User: The target is a DUF503 domain-containing protein from Myxococcia.

Target sequence: MVVGVCQISLSLPGVTSLKAKRSIIRKVLDRTANRFNVSVAEVGQQDAHRQATLGFAVVSGDRRHANSMLDSIAAFVEGSADAVVLDRSTELVSMGDVGDWTD

Starting minibinder: DEVAEALREYLDILAEVLEALAERAKKSTLISPLAKAFAEELLKLYEEVGVPPSEEIKERAEEVIESGKGGSTEAFGESLVAQVIRQLRRRR

Predicted complex (target, then binder):
């Protein structure tokens, strides 16, 4: 079992209030969660109105599939907001035989 | 009391996932908010099913939550645990 994590930092240059930022980010998170089998959240810069840090997590049996899902999700997020990507980081955590049990 | 035993075993497997995330979170700021959200949801699941976690699991989860970064997002933790459960079911 593999847990894949991606973090994307965004700049939102046209945003002038926290209320407007949170509305945009909520829509991006909702669309992403609706489109993919993924856990998504705003994980940093919650009090900044021109920046957001979003986190995504996927669970897969295969490192290649986890990477592919994260790439697709990141592309979707980048295309869903009028935003500039500042940074993108990806990490995979292999769980080995966690939950590997036979009846 | 077969149901209670099956639920306990299931939760203990999720606790093993927590251990792996917690170890990685010590050296990864990317994993830390994930581990925190997972730990919060795991403790909630123990409470909801009425099965007490071992003291080791409880202490580990509380350590992860205390040291974790990012805001508490219940939906994030809930969806992550659901993904793990779904993946575990596929291995049967």
């Amino acid at each position: 079992m593999v847990v894949g994590v991606c973090q994307i930092s965004l700049s939102l240059p046209g945003v002038t209030s926290l209320k407007a930022k949170r509305s945009i980010i909520r829509k991006v998170l909702d669309r992403t969660a609706n489109r993919f089998n993924v856990s998504v959240a705003e994980v940093g810069q919650q009090d900044a109105h021109r920046q957001a840090t979003l986190g995504f997590a996927v669970v897969s049996g295969d490192r290649r599939h986890a990477n592919s899902m994260l790439d697709s999700i990141a592309a979707f997020v980048e295309g869903s907001a009028d935003a500039v990507v500042l940074d993108r980081s990806t990490e995979l955590v292999s769980m080995g035989d966690v939950g590997d049990w036979t009846d | 009391d077969e149901v209670a035993e099956a639920l306990r075993e299931y939760l203990d497997i999720l606790a093993e996932v927590l251990e792996a995330l917690a170890e990685r979170a010590k050296k990864s700021t990317l994993i830390s908010p994930l581990a925190k959200a997972f730990a919060e949801e795991l403790l909630k699941l123990y409470e909801e099913v009425g099965v007490p976690p071992s003291e080791e699991i409880k202490e580990r989860a509380e350590e992860v939550i205390e040291s974790g970064k990012g805001g508490s997002t219940e939906a994030f933790g809930e969806s992550l645990v659901a993904q793990v459960i779904r993946q575990l079911r596929r291995r049967r």

Model: Every effect reported here rests on how a structure prediction model rates the interface, so structures and outcomes alike are computed, not measured.

User: What does changing the binder's S to N at position 79 do?

Model: It is predicted to be neutral, so the parent sequence stays. In helix 4, serine hydrogen-bonds to target S39, whereas asparagine only rests against it. New contacts elsewhere, including with target W101, may offset the loss.

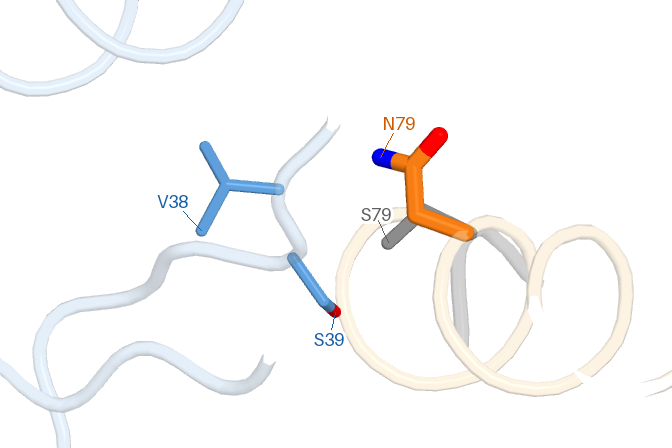
S to N at position 79, with the old side chain gray, the new one orange, and target V38 and S39 blue. In every panel, a dashed line is a polar contact in that particular model; the text follows the consensus of the predictions, so the two can differ.

User: How about E to D at position 16 with L to I at position 88?

Model: Predicted affinity holds steady, and neither change is kept. The shorter D16 in helix 1 only grazes target V98, and position 88 in helix 4 gives up already marginal contacts with target V98 and G99.

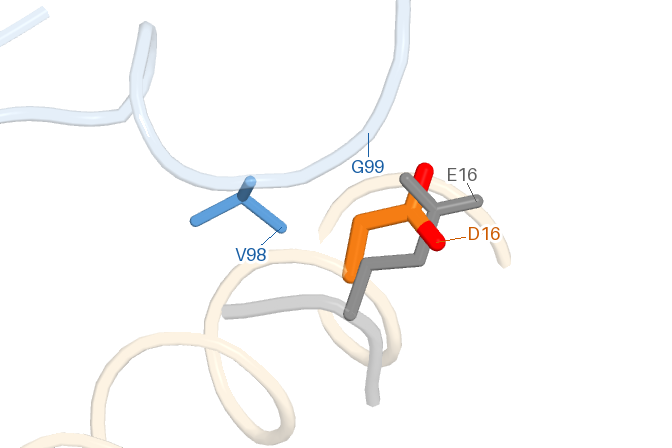
E to D at position 16, beside target V98 and G99.

User: And A to Y at position 20 with L to T at position 30?

Model: This variant outperforms in silico and becomes the parent sequence. In helix 1, alanine touches only target M95, while the larger tyrosine also reaches V98. In the loop, T30 stays against target V5, Q7 and E91 and adds hydrogen bonds to Q7 and S89. Broader packing, polar pairing or both could account for the gain.

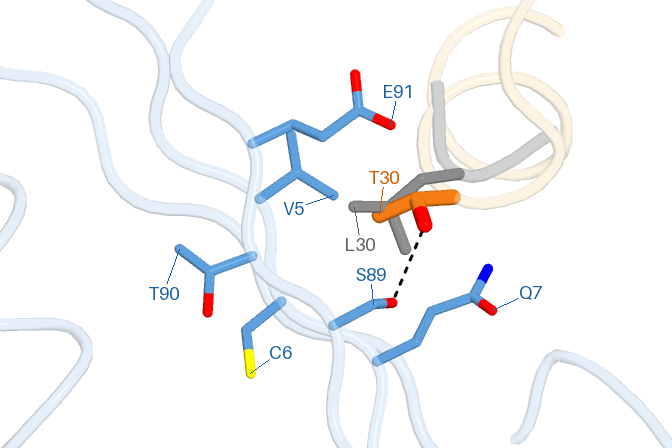
L to T at position 30, among target V5, Q7, S89 and E91.

User: What about V to E at position 84?

Model: Predicted affinity falls sharply, and valine stays. V84 in helix 4 lies against target M1, and with glutamate the binder cannot be placed reliably. Burying a charge against methionine is probably costly.

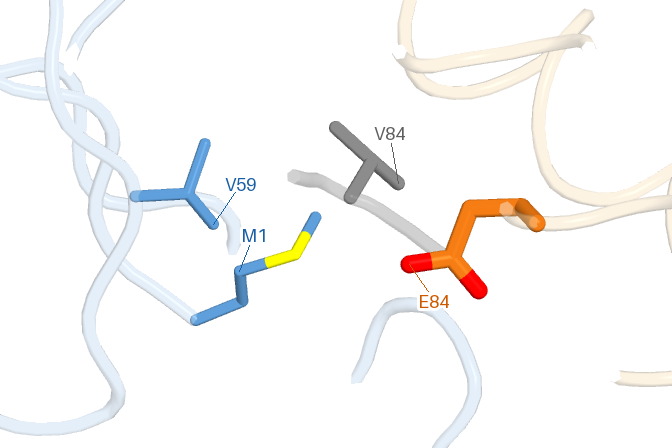
V to E at position 84, overlaid on the parent's pose near target M1 and V59.

User: What happens with R to P at position 24?

Model: The change is predicted to be strongly deleterious and is dropped. R24 forms a salt bridge with target E91, bonds to the L92 backbone and touches V93. Proline keeps none of this and probably distorts helix 1.

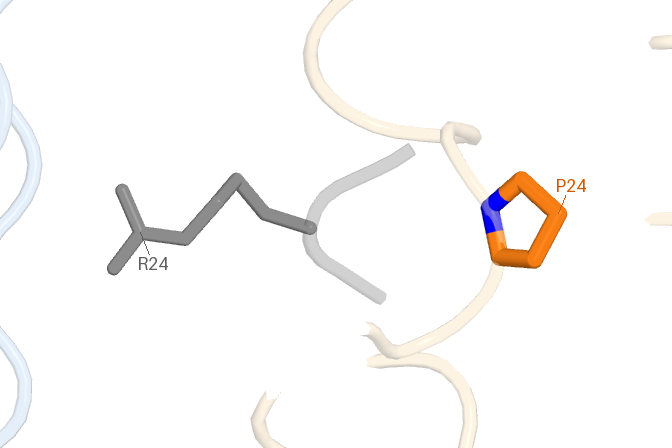
R to P at position 24, with the parent overlaid on the new pose and no target residue near enough to draw.

User: And S to N at position 28?

Model: It underperforms by a wide margin in silico, so serine stays. This loop residue switches its hydrogen bond from target E91 to Q7, and the binder shifts, losing helix 1 contacts with target M95 and V98. The E91 bond may depend on serine's short reach.

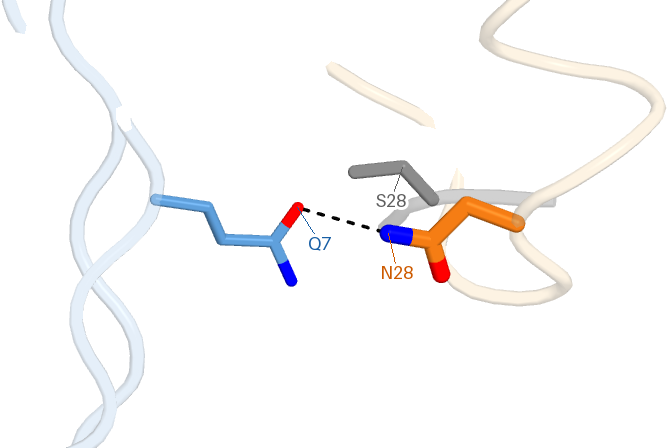
S to N at position 28 near target Q7, with the parent overlaid on the new pose.

User: What of Y to M at position 20 with R to Q at position 91?

Model: Predicted affinity falls steeply, and both are discarded. M20 touches target M95 but misses V98. In helix 4, Q91 loses arginine's hydrogen bond to the backbone of target V98. Both changes let go of the same residue, and either could be responsible.

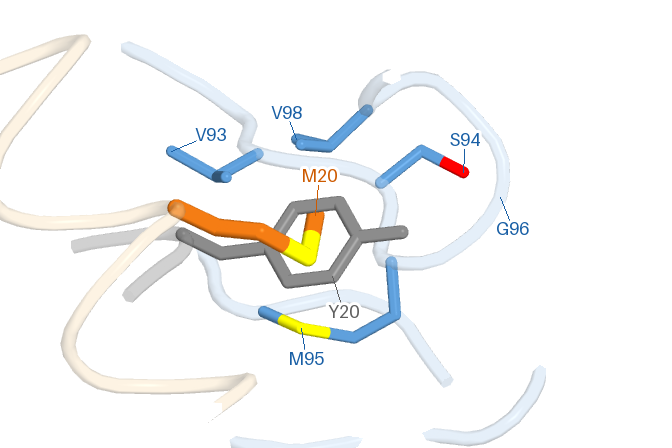
Y to M at position 20, beside target V93, M95 and V98.

User: How does Q to Y at position 87 fare?

Model: Predicted affinity rises, making this the parent sequence. Tyrosine in helix 4 keeps glutamine's contacts with target M1, V59 and S60 and extends to G61. Its broad ring plausibly covers this patch more fully.

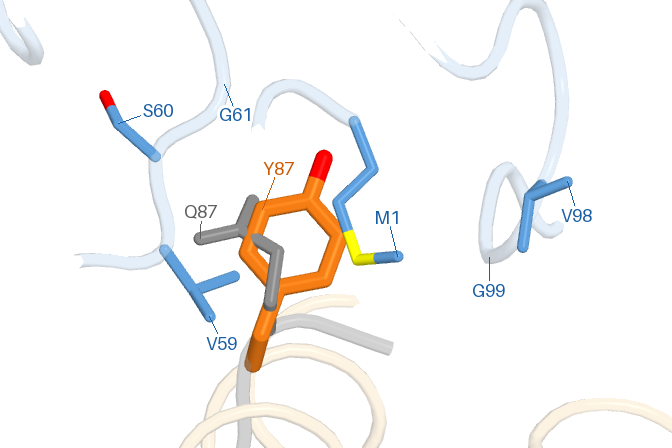
Q to Y at position 87, with target M1, V59, S60 and G61.

User: And F to L at position 76 with L to A at position 88?

Model: The pair is predicted to be beneficial and joins the parent sequence. In helix 4, F76 touches target S39, V40, A41, V43, G55 and F56, while leucine retains only F56. A88 keeps target W101 but loses G99. These losses do not explain the gain, though smaller side chains may let the binder settle differently: its V17 now meets target M1, and its T73 meets target V43.

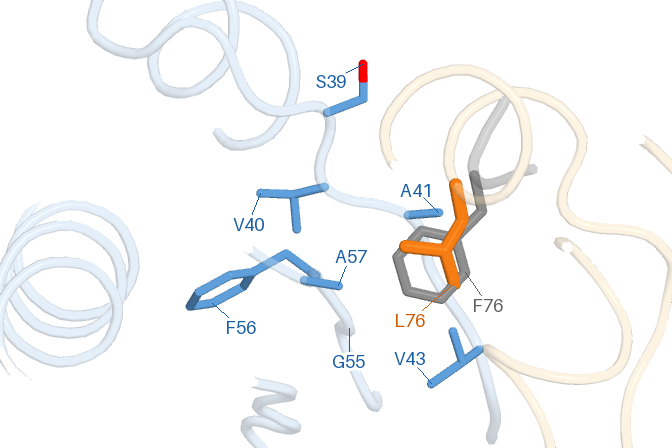
F to L at position 76, near target S39, A41, V43 and F56.

User: What about E to A at position 16 with I to F at position 31?

Model: In silico, this variant underperforms badly and is set aside. Position 16 trades target V98 for W101. In helix 2, F31 keeps target V5 and E91 and adds V93, but helix 1 loses contacts with target M1 and G99. The bulky ring may displace the binder, though neither change is tested alone.

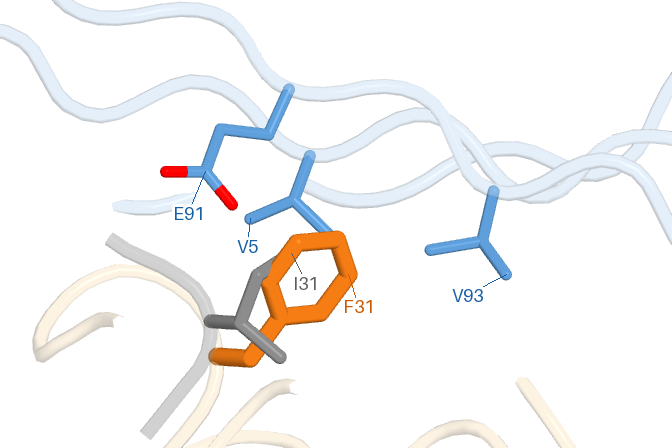
I to F at position 31, with target V5, E91 and V93.

User: What does A to P at position 75 do?

Model: A large fall in predicted affinity follows, so alanine stays. Both residues only brush target S39. Proline lacks a backbone amide hydrogen and restricts the chain, so it may disturb helix 4; nearby, binder T73 loses target A41.

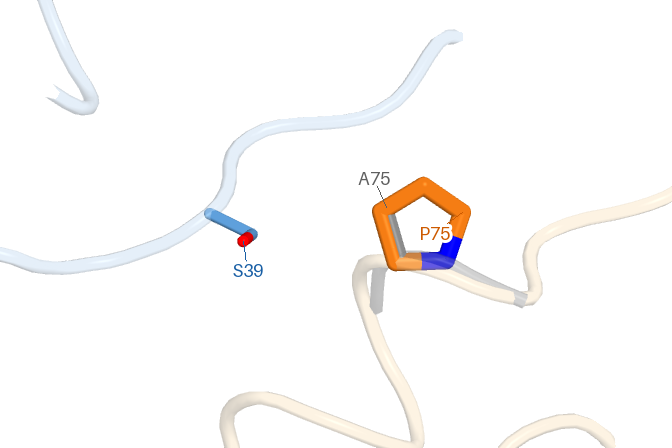
A to P at position 75, beside target S39.

User: And P to G at position 33 with L to I at position 76?

Model: Together they are predicted to be highly deleterious, and neither is kept. Glycine in helix 2 loses proline's contact with target V43. I76 leaves target F56 for L29, D30 and A33 and pairs with the V40 backbone, while binder R24 loses its salt bridge. Either added flexibility or isoleucine's branching near the backbone could drive this rearrangement.

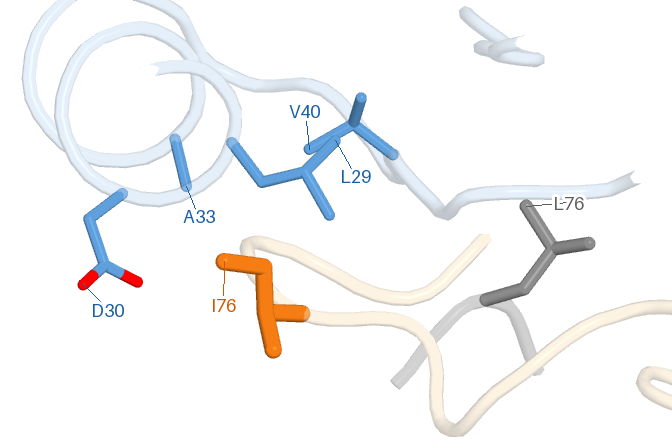
L to I at position 76 near target L29, D30, A33 and V40, with the parent overlaid on the new pose.

User: How about Y to F at position 20 with S to A at position 79?

Model: Predicted affinity falls a long way, and the parent sequence stands. Each change removes a hydroxyl. F20 still touches target M95 and V98, while A79 loses the hydrogen bond to the backbone of target S39. That loss may matter, but asparagine at 79 is neutral in the starting design without such a bond, so the cause is uncertain.

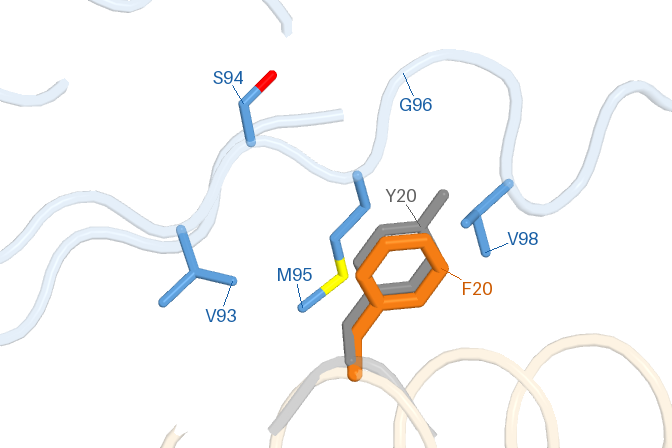
Y to F at position 20, beside target M95 and V98.

User: What of T to G at position 30 with Q to I at position 83?

Model: The variant greatly underperforms in silico and is dropped. Glycine gives up threonine's packing and its bonds to target Q7 and S89. In helix 4, isoleucine cannot replace glutamine's hydrogen bonds to the backbone of target A57 and V59. Neither new residue holds a stable contact, so both may contribute.

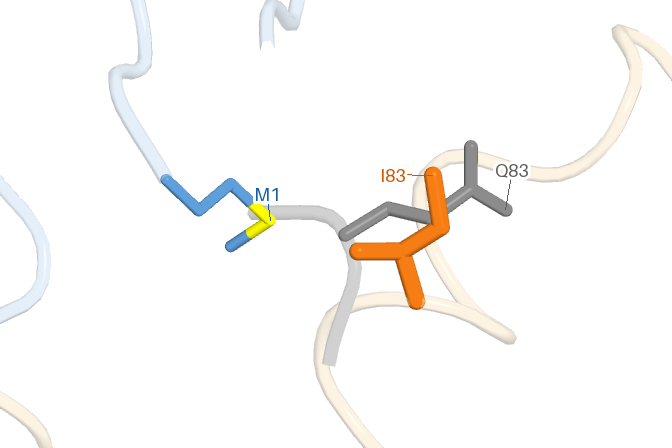
Q to I at position 83 near target M1, with the parent overlaid on the new pose.

User: And R to Q at position 92?

Model: Predicted affinity is essentially unchanged, and arginine stays. Either residue at the binder's end lies against target W101, suggesting that the charge is dispensable.

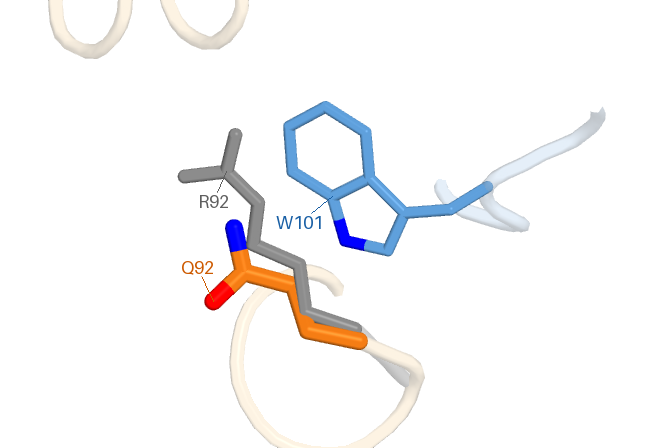
R to Q at position 92, beside target W101.

User: What happens with L to E at position 34?

Model: It is predicted to be severely deleterious, so leucine remains. L34 in helix 2 sits against target V5 and A57, and the variant has no dependable docked arrangement. These nonpolar strand residues probably cannot compensate for stripping water from a carboxylate.

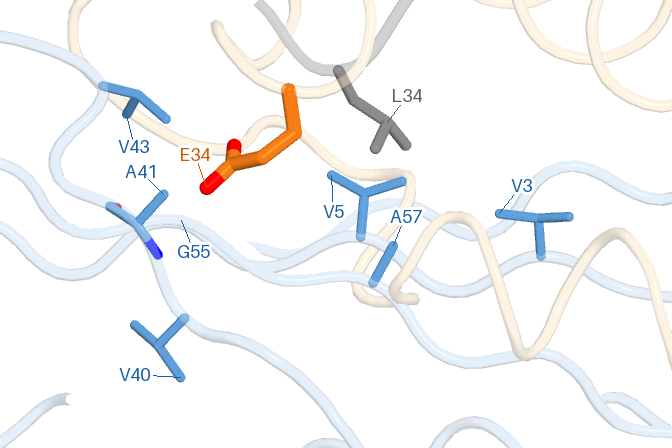
L to E at position 34, overlaid on the parent's pose near target V3, V5 and A57.

User: How does Y to I at position 87 fare?

Model: It underperforms heavily in silico, and tyrosine is retained. Isoleucine keeps target M1 and V59 but misses S60, G61 and G99. Since glutamine also reaches target S60, reach seems to matter more than hydrophobicity alone.

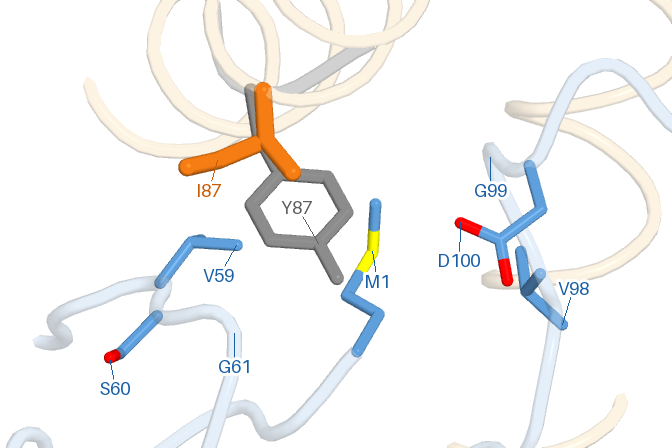
Y to I at position 87, with target M1, V59, S60, G61 and G99.

User: And L to H at position 76?

Model: Predicted affinity falls, so leucine stays. Histidine leaves target F56, touches L29 and hydrogen-bonds to D30, while binder T73 loses target A41 and V43. The polar ring may draw this end of helix 4 toward a less favorable site.

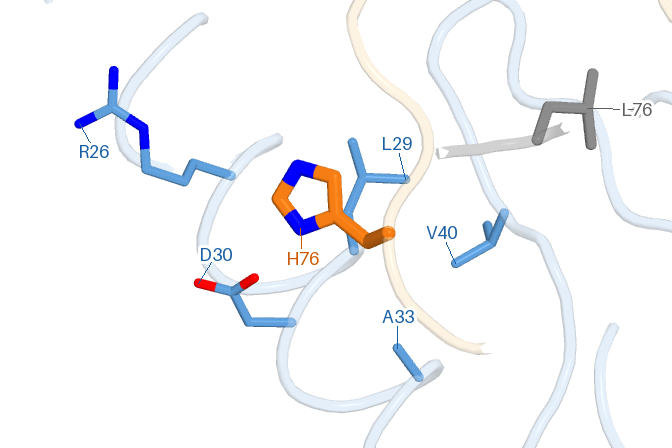
L to H at position 76 near target L29, D30 and V40, with the parent overlaid on the new pose.

User: Which design is best overall?

Model: It carries A to Y at position 20, L to T at position 30, F to L at position 76, Q to Y at position 87 and L to A at position 88. It far outperforms the start in silico, with a confidently predicted interface.

Its sequence: DEVAEALREYLDILAEVLEYLAERAKKSTTISPLAKAFAEELLKLYEEVGVPPSEEIKERAEEVIESGKGGSTEALGESLVAQVIRYARRRR

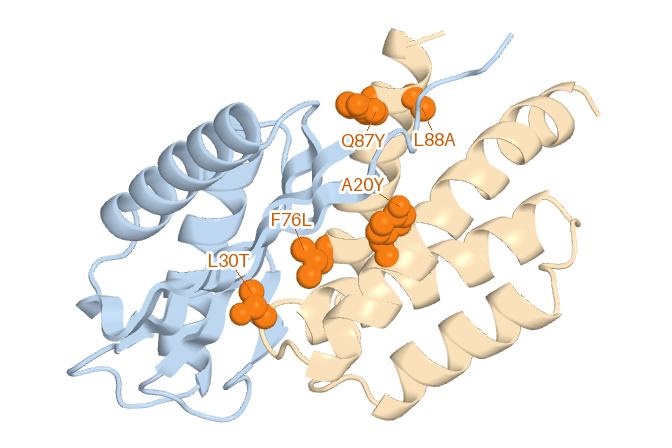
The whole final complex, with the target pale blue, the binder pale orange and side chains that differ from the start as orange spheres.

User: What does this target want from a binder?

Model: The predictions favor nonpolar side chains against the target's strands, notably binder L34 on target V5 and A57, and binder V84 on target M1. They favor tyrosine at 87 to span target V59 to G61, and leucine over histidine at 76, beside target F56. Binder Y20, across target M95 and V98, and the small A88 are supported only by paired changes.

Around this core, the favored designs have well-placed polar groups: binder R24 and S28 for target E91 and, on evidence from paired changes, binder T30 for target Q7 and S89 and binder Q83 for the target backbone at A57 and V59. Position 92 accepts arginine or glutamine.

The predictions disfavor glutamate at 34 or 84, proline at helical positions 24 or 75, asparagine at 28 and isoleucine at 87, as well as variants that bring binder position 76 against target L29.